Designing a nanobody against acylphosphatase

How does a protein grip a surface where oily side chains lie among charged ones? This site on acylphosphatase, built from helix and strands, mixes leucine, isoleucine, valine and tyrosine with acidic and basic residues. Covering nonpolar groups is generally favorable, but a charge pulled out of water needs a partner in return.

The target sequence: MTIKTIQIVVTGQVQGVGFRFSTYQKATKIKLTGYVKNLSTGQVEIVTQGSEEQIKELLQWLDDGGPRSAHIERYHVTDYTKDTVFSRFAVTY

The starting nanobody: QLQLVESGGGLVQAGGSMRLSCAASRNITFGTVGWHRQAPGKQRELVAKIFLSLTDYADSVKGRFTISRDNTKNTVYLQMNSLKVEDTAVYYCAAPRYFRSGRYWGQGTQVTVSS

Structure prediction before any mutation:
């Protein structure tokens, strides 16, 4: 089983609308680790670590629009190149 | 905005092999890309799909077809071995829209398998 870590940057009406909490709930249910935080640009960063199947499930949730309270315009995914091990999924500030 | 271009189709004898390519105009590393096919008079059906290293195949092609990807070229391949006349179809690649249901489709490439 291959563990991957990715960075997702989400653009849209995604701050101040419960998006981070909803992402935390979804990621925790999937059993992904990592974090979600607001960026000063108005975007939201998600860094998440898990199996390819777990990552696919999270990306599918974003493709389906995420939580109803947010409006996702787009997101961009890149490999996260730091050798960090995450033991839980956290909302960070 | 995303454009997908299939290539590699043509005429091949039954029992032969052929490799299809799907070139994407943008990075598709973290998208699920699929190959579908449509034979004359039939509905389009999923043949194979790939997400990262995860692959899935229609029962009719398992063991004969292999989907793979080269992320440095933004290209997904379909290797088709032991081809049968019933594999004759237009083959399309598809990629999901990242935040809505639906897919981007290519224009298709014809594969004709002769007996």

Nothing here is measured in a lab: every structure and outcome comes from computational prediction. Residues are numbered sequentially along each chain, with no antibody numbering scheme.

All three of the binder's recognition loops reach the target at the start. In CDR1, F30 lies against target I6, V77 and T78. In CDR2, F51, L52 and L54 lie mostly along the helix, and S53 hydrogen-bonds to target E52. In CDR3, Y98 meets target Y75, and F99 meets target E73 and R74. Every mutation is in the binder, and each mutant is compared with its parent, the best design so far.

Q: Which better describes the F30→Y mutant in CDR1: a stronger binder than the parent, or a weaker one?

A: A stronger binder, by prediction. The ring keeps target I6 and V77, trades T78 for K4 and D79, and gains a hydrogen bond to D79. A hydroxyl plausibly helps in this setting because the nonpolar patch has a charged rim. This mutant becomes the parent.

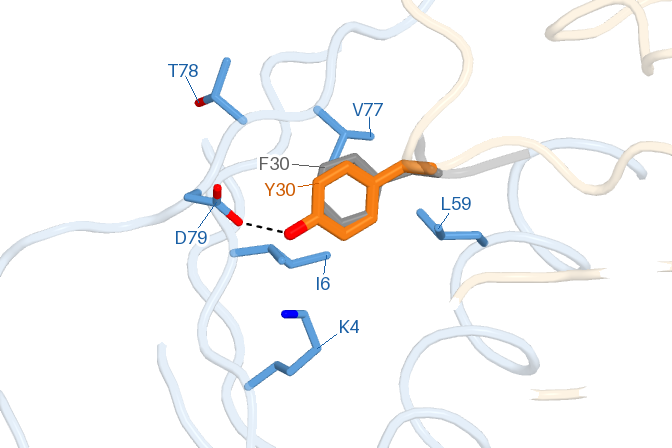
F30→Y beside target K4, I6, V77 and D79, with the old side chain gray, the new one orange and target residues blue. These views use one predicted model apiece and draw its polar contacts as dashes; some don't hold up in repeat predictions, and the text doesn't count them.

Q: Consider F51→D in CDR2. Does it raise, lower or preserve binding?

A: It sharply lowers predicted binding. F51 rests on target K56 and L59, whereas the mutant has no reliable docked position. Aspartate might seem a partner for the lysine, but this spot probably needs nonpolar surface. F51 stays.

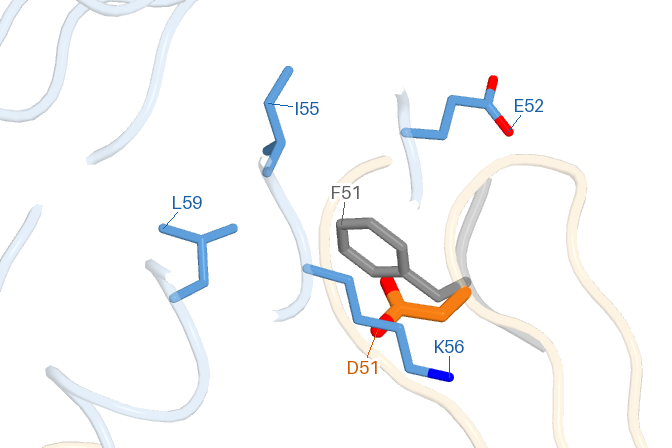
F51→D overlaid on the parent's pose, near target K56 and L59.

Q: How would you summarise the effect of Y30→F and G31→S in CDR1, with Y98→L and R100→T in CDR3?

A: Greatly reduced binding is predicted. In the parent, Y30 bonds to target D79, Y98 lies on target Y75, R100 grazes target D63 and H71, and G31 has no steady partner. The mutant cannot be placed with confidence, and no single mutation can be blamed. None is kept.

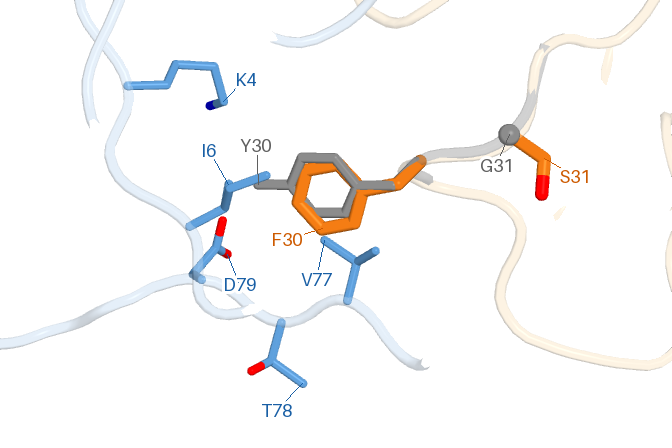
Y30→F and G31→S overlaid on the parent's pose, near target I6, V77 and D79.

Q: Would you expect R97→E, F99→L, S101→R and R103→D, all in CDR3, to loosen the binder's hold?

A: No, the modelled hold tightens. In this parent F99 touches target H71 and I72; L99 nestles against target D63, I72 and Y75, with a backbone hydrogen bond to D63. Position 101, previously free, now bonds to the backbone of target E73, and the unchanged R100 leans on target D63 and forms a salt bridge with D64. Position 97 loses its faint touch on target D63, and 103 still has no steady contact.

The loop seems better seated against this acidic stretch, though the four mutations share the credit. All are carried forward.

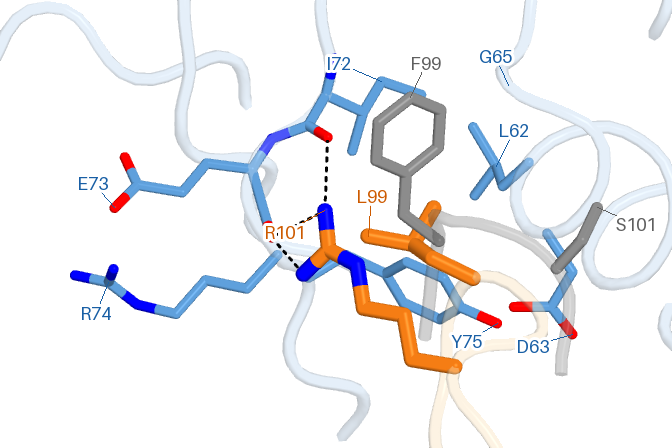
F99→L and S101→R among target D63, I72, E73 and Y75.

Q: In brief, what is the expected effect of T29→K in CDR1?

A: It is expected to diminish binding greatly. T29 has no steady contact, and K29 gains a salt bridge with target D79. But the binder shifts, and its L99 loses target D63 and Y75. The new ion pair apparently costs more elsewhere than it earns, so T29 stays.

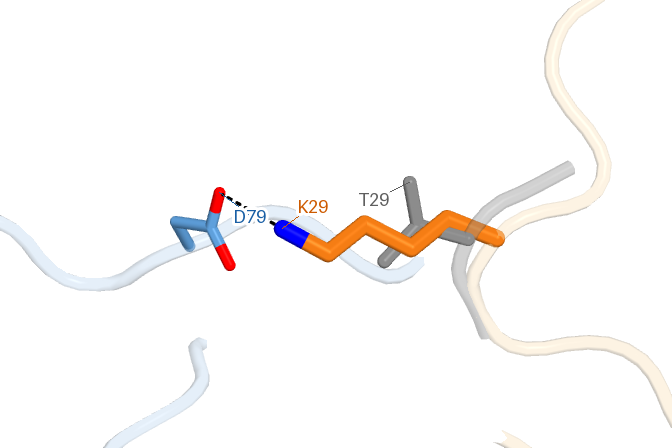
T29→K with target D79.

Q: Does Y30→W in CDR1 compromise recognition of the target?

A: Yes, severely, in the prediction. Tryptophan keeps target I6 and V77 but loses K4 and D79. In CDR3, L99 picks up target R74 while R100 leaves target D63 and D64. The larger ring may disturb how the whole binder sits. The parent stands.

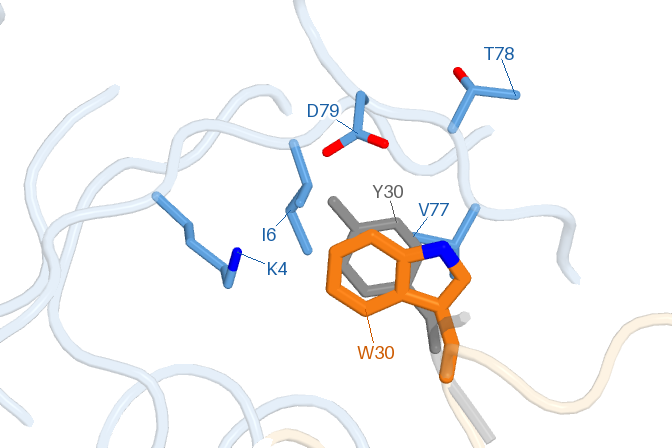
Y30→W beside target K4, I6, V77 and D79.

Q: Is a mutant combining Y30→F with Y98→W, L99→Y and R101→G in CDR3 a stronger binder or a weaker one?

A: A much weaker one, as modelled. F30 stays on its patch without the hydrogen bond, and W98 still meets target Y75. Position 99, however, trades target D63, I72 and Y75 for R74, G101 lacks the bond to target E73, and R100 loses its salt bridge. Binder K49 also nears the like charge of target K56. An unseated CDR3 is a plausible cause, and the set is dropped.

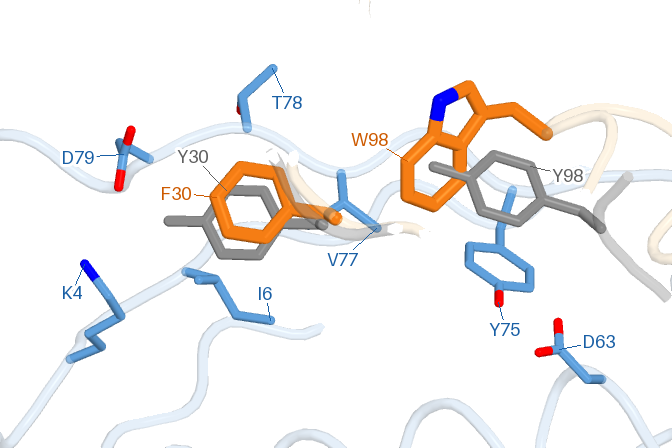
Y30→F and Y98→W with target I6, Y75, V77 and D79.

Q: Take Y30→L in CDR1. Does binding rise, fall or hold steady?

A: Computed binding falls steeply. No convincing complex emerges to replace the tyrosine's contacts with target K4, I6, V77 and D79. Leucine is nonpolar too, so the flat shape of a ring probably matters on these strands. Y30 stays.

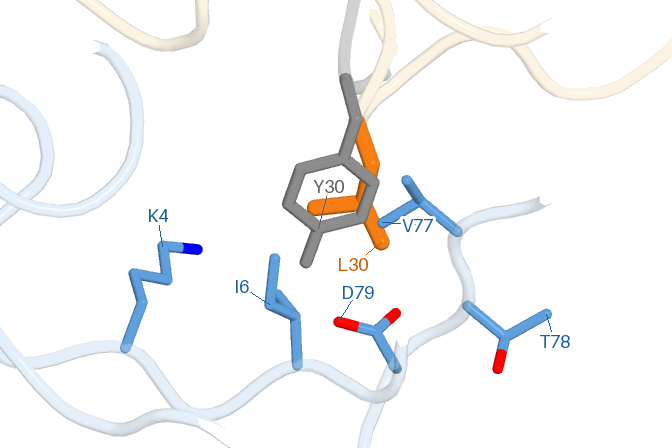
Y30→L near target K4, I6, V77 and D79.

Q: What is the overall consequence of F51→W, L52→K and L54→R in CDR2, together with R100→N in CDR3?

A: Much reduced binding, by prediction. In the parent, F51 covers target K56 and L59, L52 meets target K4 and E52, L54 meets target E52 and E53, and R100 pairs with target D64. Positive charges look suited to those glutamates, yet the mutant has no trustworthy placement, so the cause stays unresolved. The parent is retained.

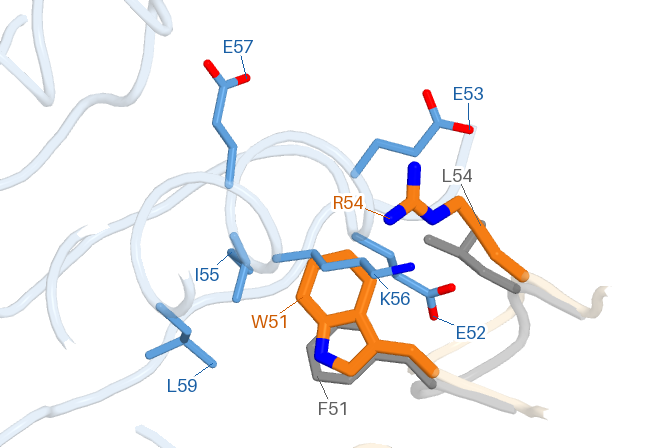
F51→W and L54→R overlaid on the parent's pose, near target E52, E53, K56 and L59.

Q: Would P96→Q, L99→F, R100→Q and R101→S in CDR3 loosen the grip?

A: Yes, the predicted grip loosens greatly. F99 keeps target D63 and Y75, backbone bond included, and exchanges I72 for L62. Position 96 has no steady contact either way. Q100 loses the salt bridge to target D64, and S101 the bond to target E73, which makes the missing arginines reasonable suspects, though neither is isolated. None of the four is kept.

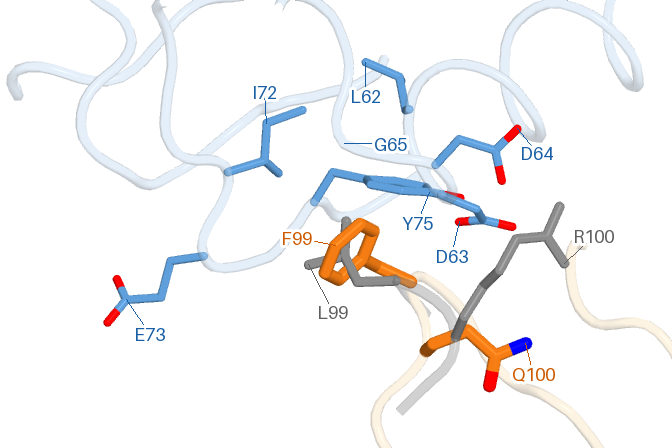
L99→F and R100→Q among target L62, D63, D64 and Y75.

Q: What effect should we expect from Y30→K in CDR1?

A: Binding is expected to drop heavily. Lysine could in principle pair with target D79, but it removes the ring from target I6 and V77 and may repel target K4. With no dependable model of the complex, this remains inference. Y30 stays.

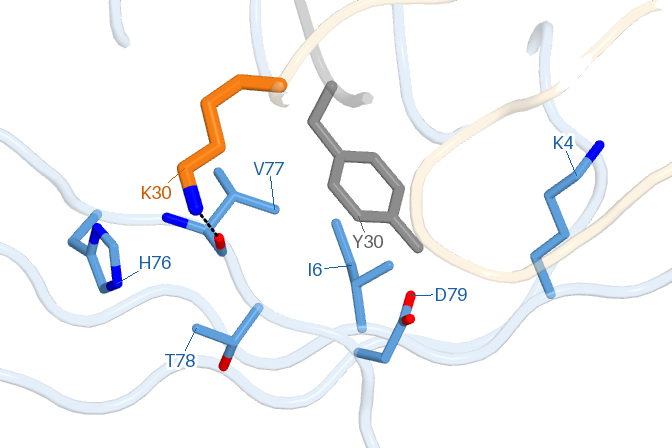
Y30→K near target K4, I6, V77 and D79.

Q: Does Y98→T in CDR3 compromise recognition?

A: No, predicted recognition improves. Threonine sits against target Y75 just as tyrosine does, so the contacts do not explain the gain. A large ring is evidently unnecessary here, and this mutant becomes the parent.

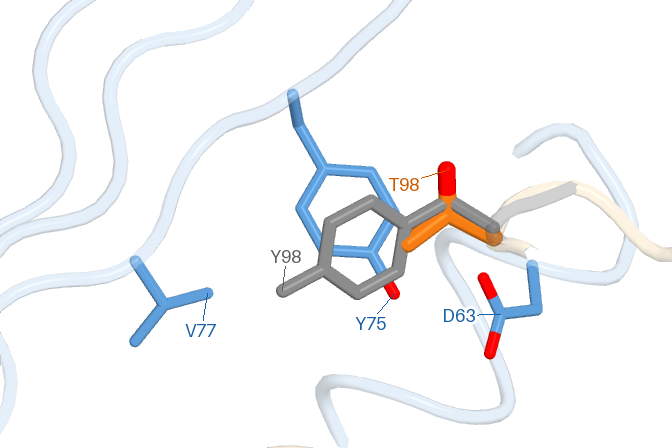
Y98→T beside target D63, Y75 and V77.

Q: Which describes L99→N in CDR3: stronger than the parent, or weaker?

A: Far weaker, as computed. Leucine fits against target D63, I72 and Y75, while the similarly sized but polar asparagine only brushes them and loses the backbone bond. Binder R100 and R101 lose their bonds too, and binder K49 approaches target K56. Leucine's nonpolar fit may position its neighbors, and it is retained.

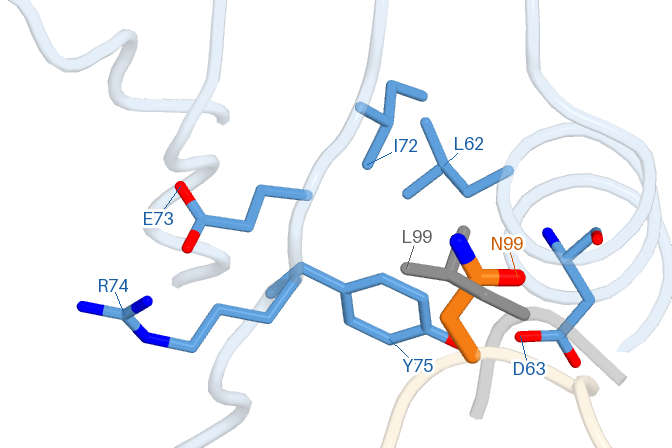
L99→N among target L62, D63, I72 and Y75.

Q: Consider F51→A in CDR2. Is binding raised, lowered or preserved?

A: It is lowered drastically in the prediction, which finds no secure way to dock. A methyl group probably cannot cover target K56 and L59 as the ring does. Since aspartate also fares badly, lost packing could explain both results. F51 stays.

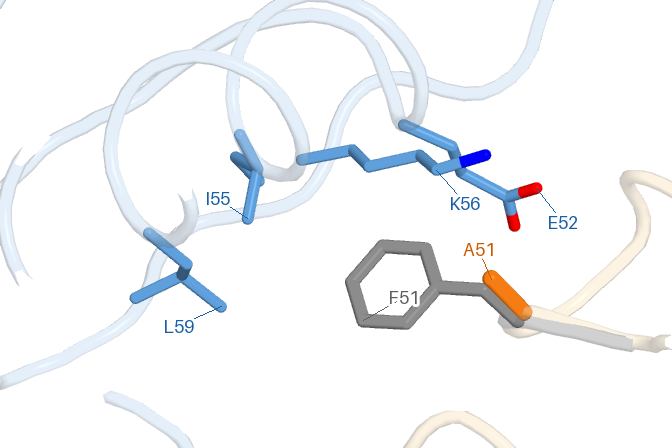
F51→A overlaid on the parent's pose, near target K56 and L59.

Q: How would you sum up Y30→F in CDR1 on its own?

A: Predicted binding is essentially unaltered. Phenylalanine gives up the hydrogen bond but still touches target K4, I6, V77 and D79, and adds T78. The hydroxyl that helps the starting design seems dispensable here, perhaps because the revised CDR3 steadies the binder. The parent keeps Y30.

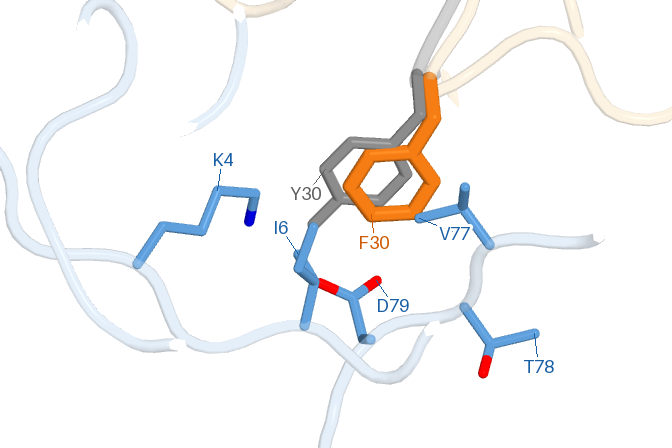
Y30→F beside target K4, I6, V77, T78 and D79.

Q: Would you expect L99→F alone, in CDR3, to loosen the hold?

A: Yes, the modelled hold is far looser. F99 leaves target D63, I72 and Y75 and merely skims E73. Binder R100 and R101 lose their bonds, and binder K49 nears target K56. Phenylalanine does fit in the earlier mutant lacking those arginines, so leucine's advantage probably lies in fitting alongside them. L99 stays.

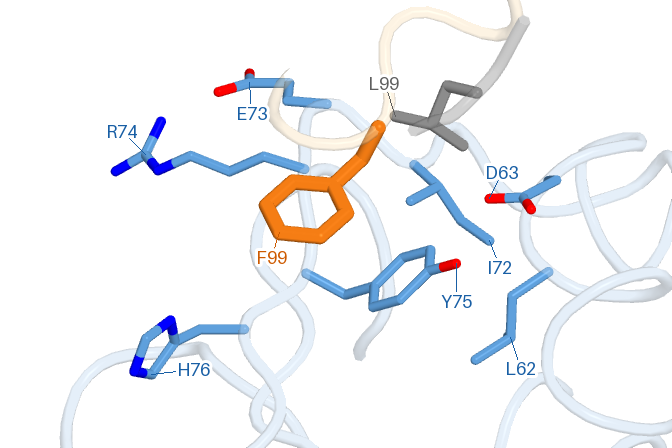
L99→F among target D63, I72, E73 and Y75.

The best design carries F30→Y, R97→E, Y98→T, F99→L, S101→R and R103→D. It is predicted to bind far better than the start, with a confidently modelled interface.

Its sequence: QLQLVESGGGLVQAGGSMRLSCAASRNITYGTVGWHRQAPGKQRELVAKIFLSLTDYADSVKGRFTISRDNTKNTVYLQMNSLKVEDTAVYYCAAPETLRRGDYWGQGTQVTVSS

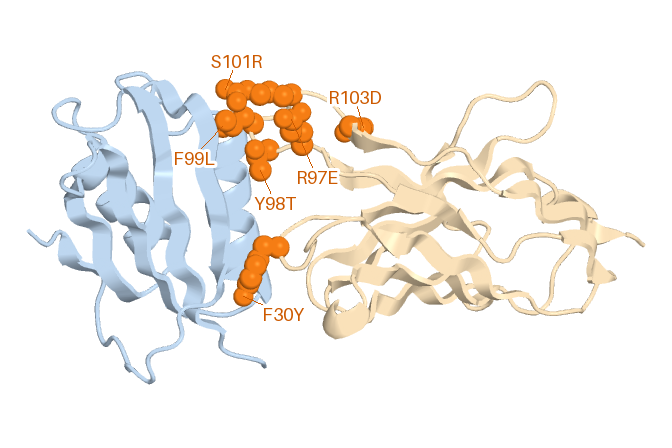
The final complex, with the target pale blue, the binder pale orange and side chains that differ from the start as orange spheres.

What, then, does this target want? At binder position 30, the predictions favor tyrosine or, with the final CDR3, phenylalanine, laid over target I6 and V77. They favor phenylalanine at 51 against target K56 and L59, with binder L52, S53 and L54 retained around target E52. In CDR3, they favor threonine over tyrosine at 98 and leucine at 99 against target D63, I72 and Y75. Arginines at 100 and 101 reach target D64 and the backbone of target I72 and E73, though neither is tested alone.

The predictions disfavor tryptophan, leucine or lysine at 30, alanine or aspartate at 51, and asparagine or an aromatic ring at 99. They also caution against adding a charge simply because its opposite is nearby, as with lysine at 29, where the salt bridge forms but CDR3 loses contacts.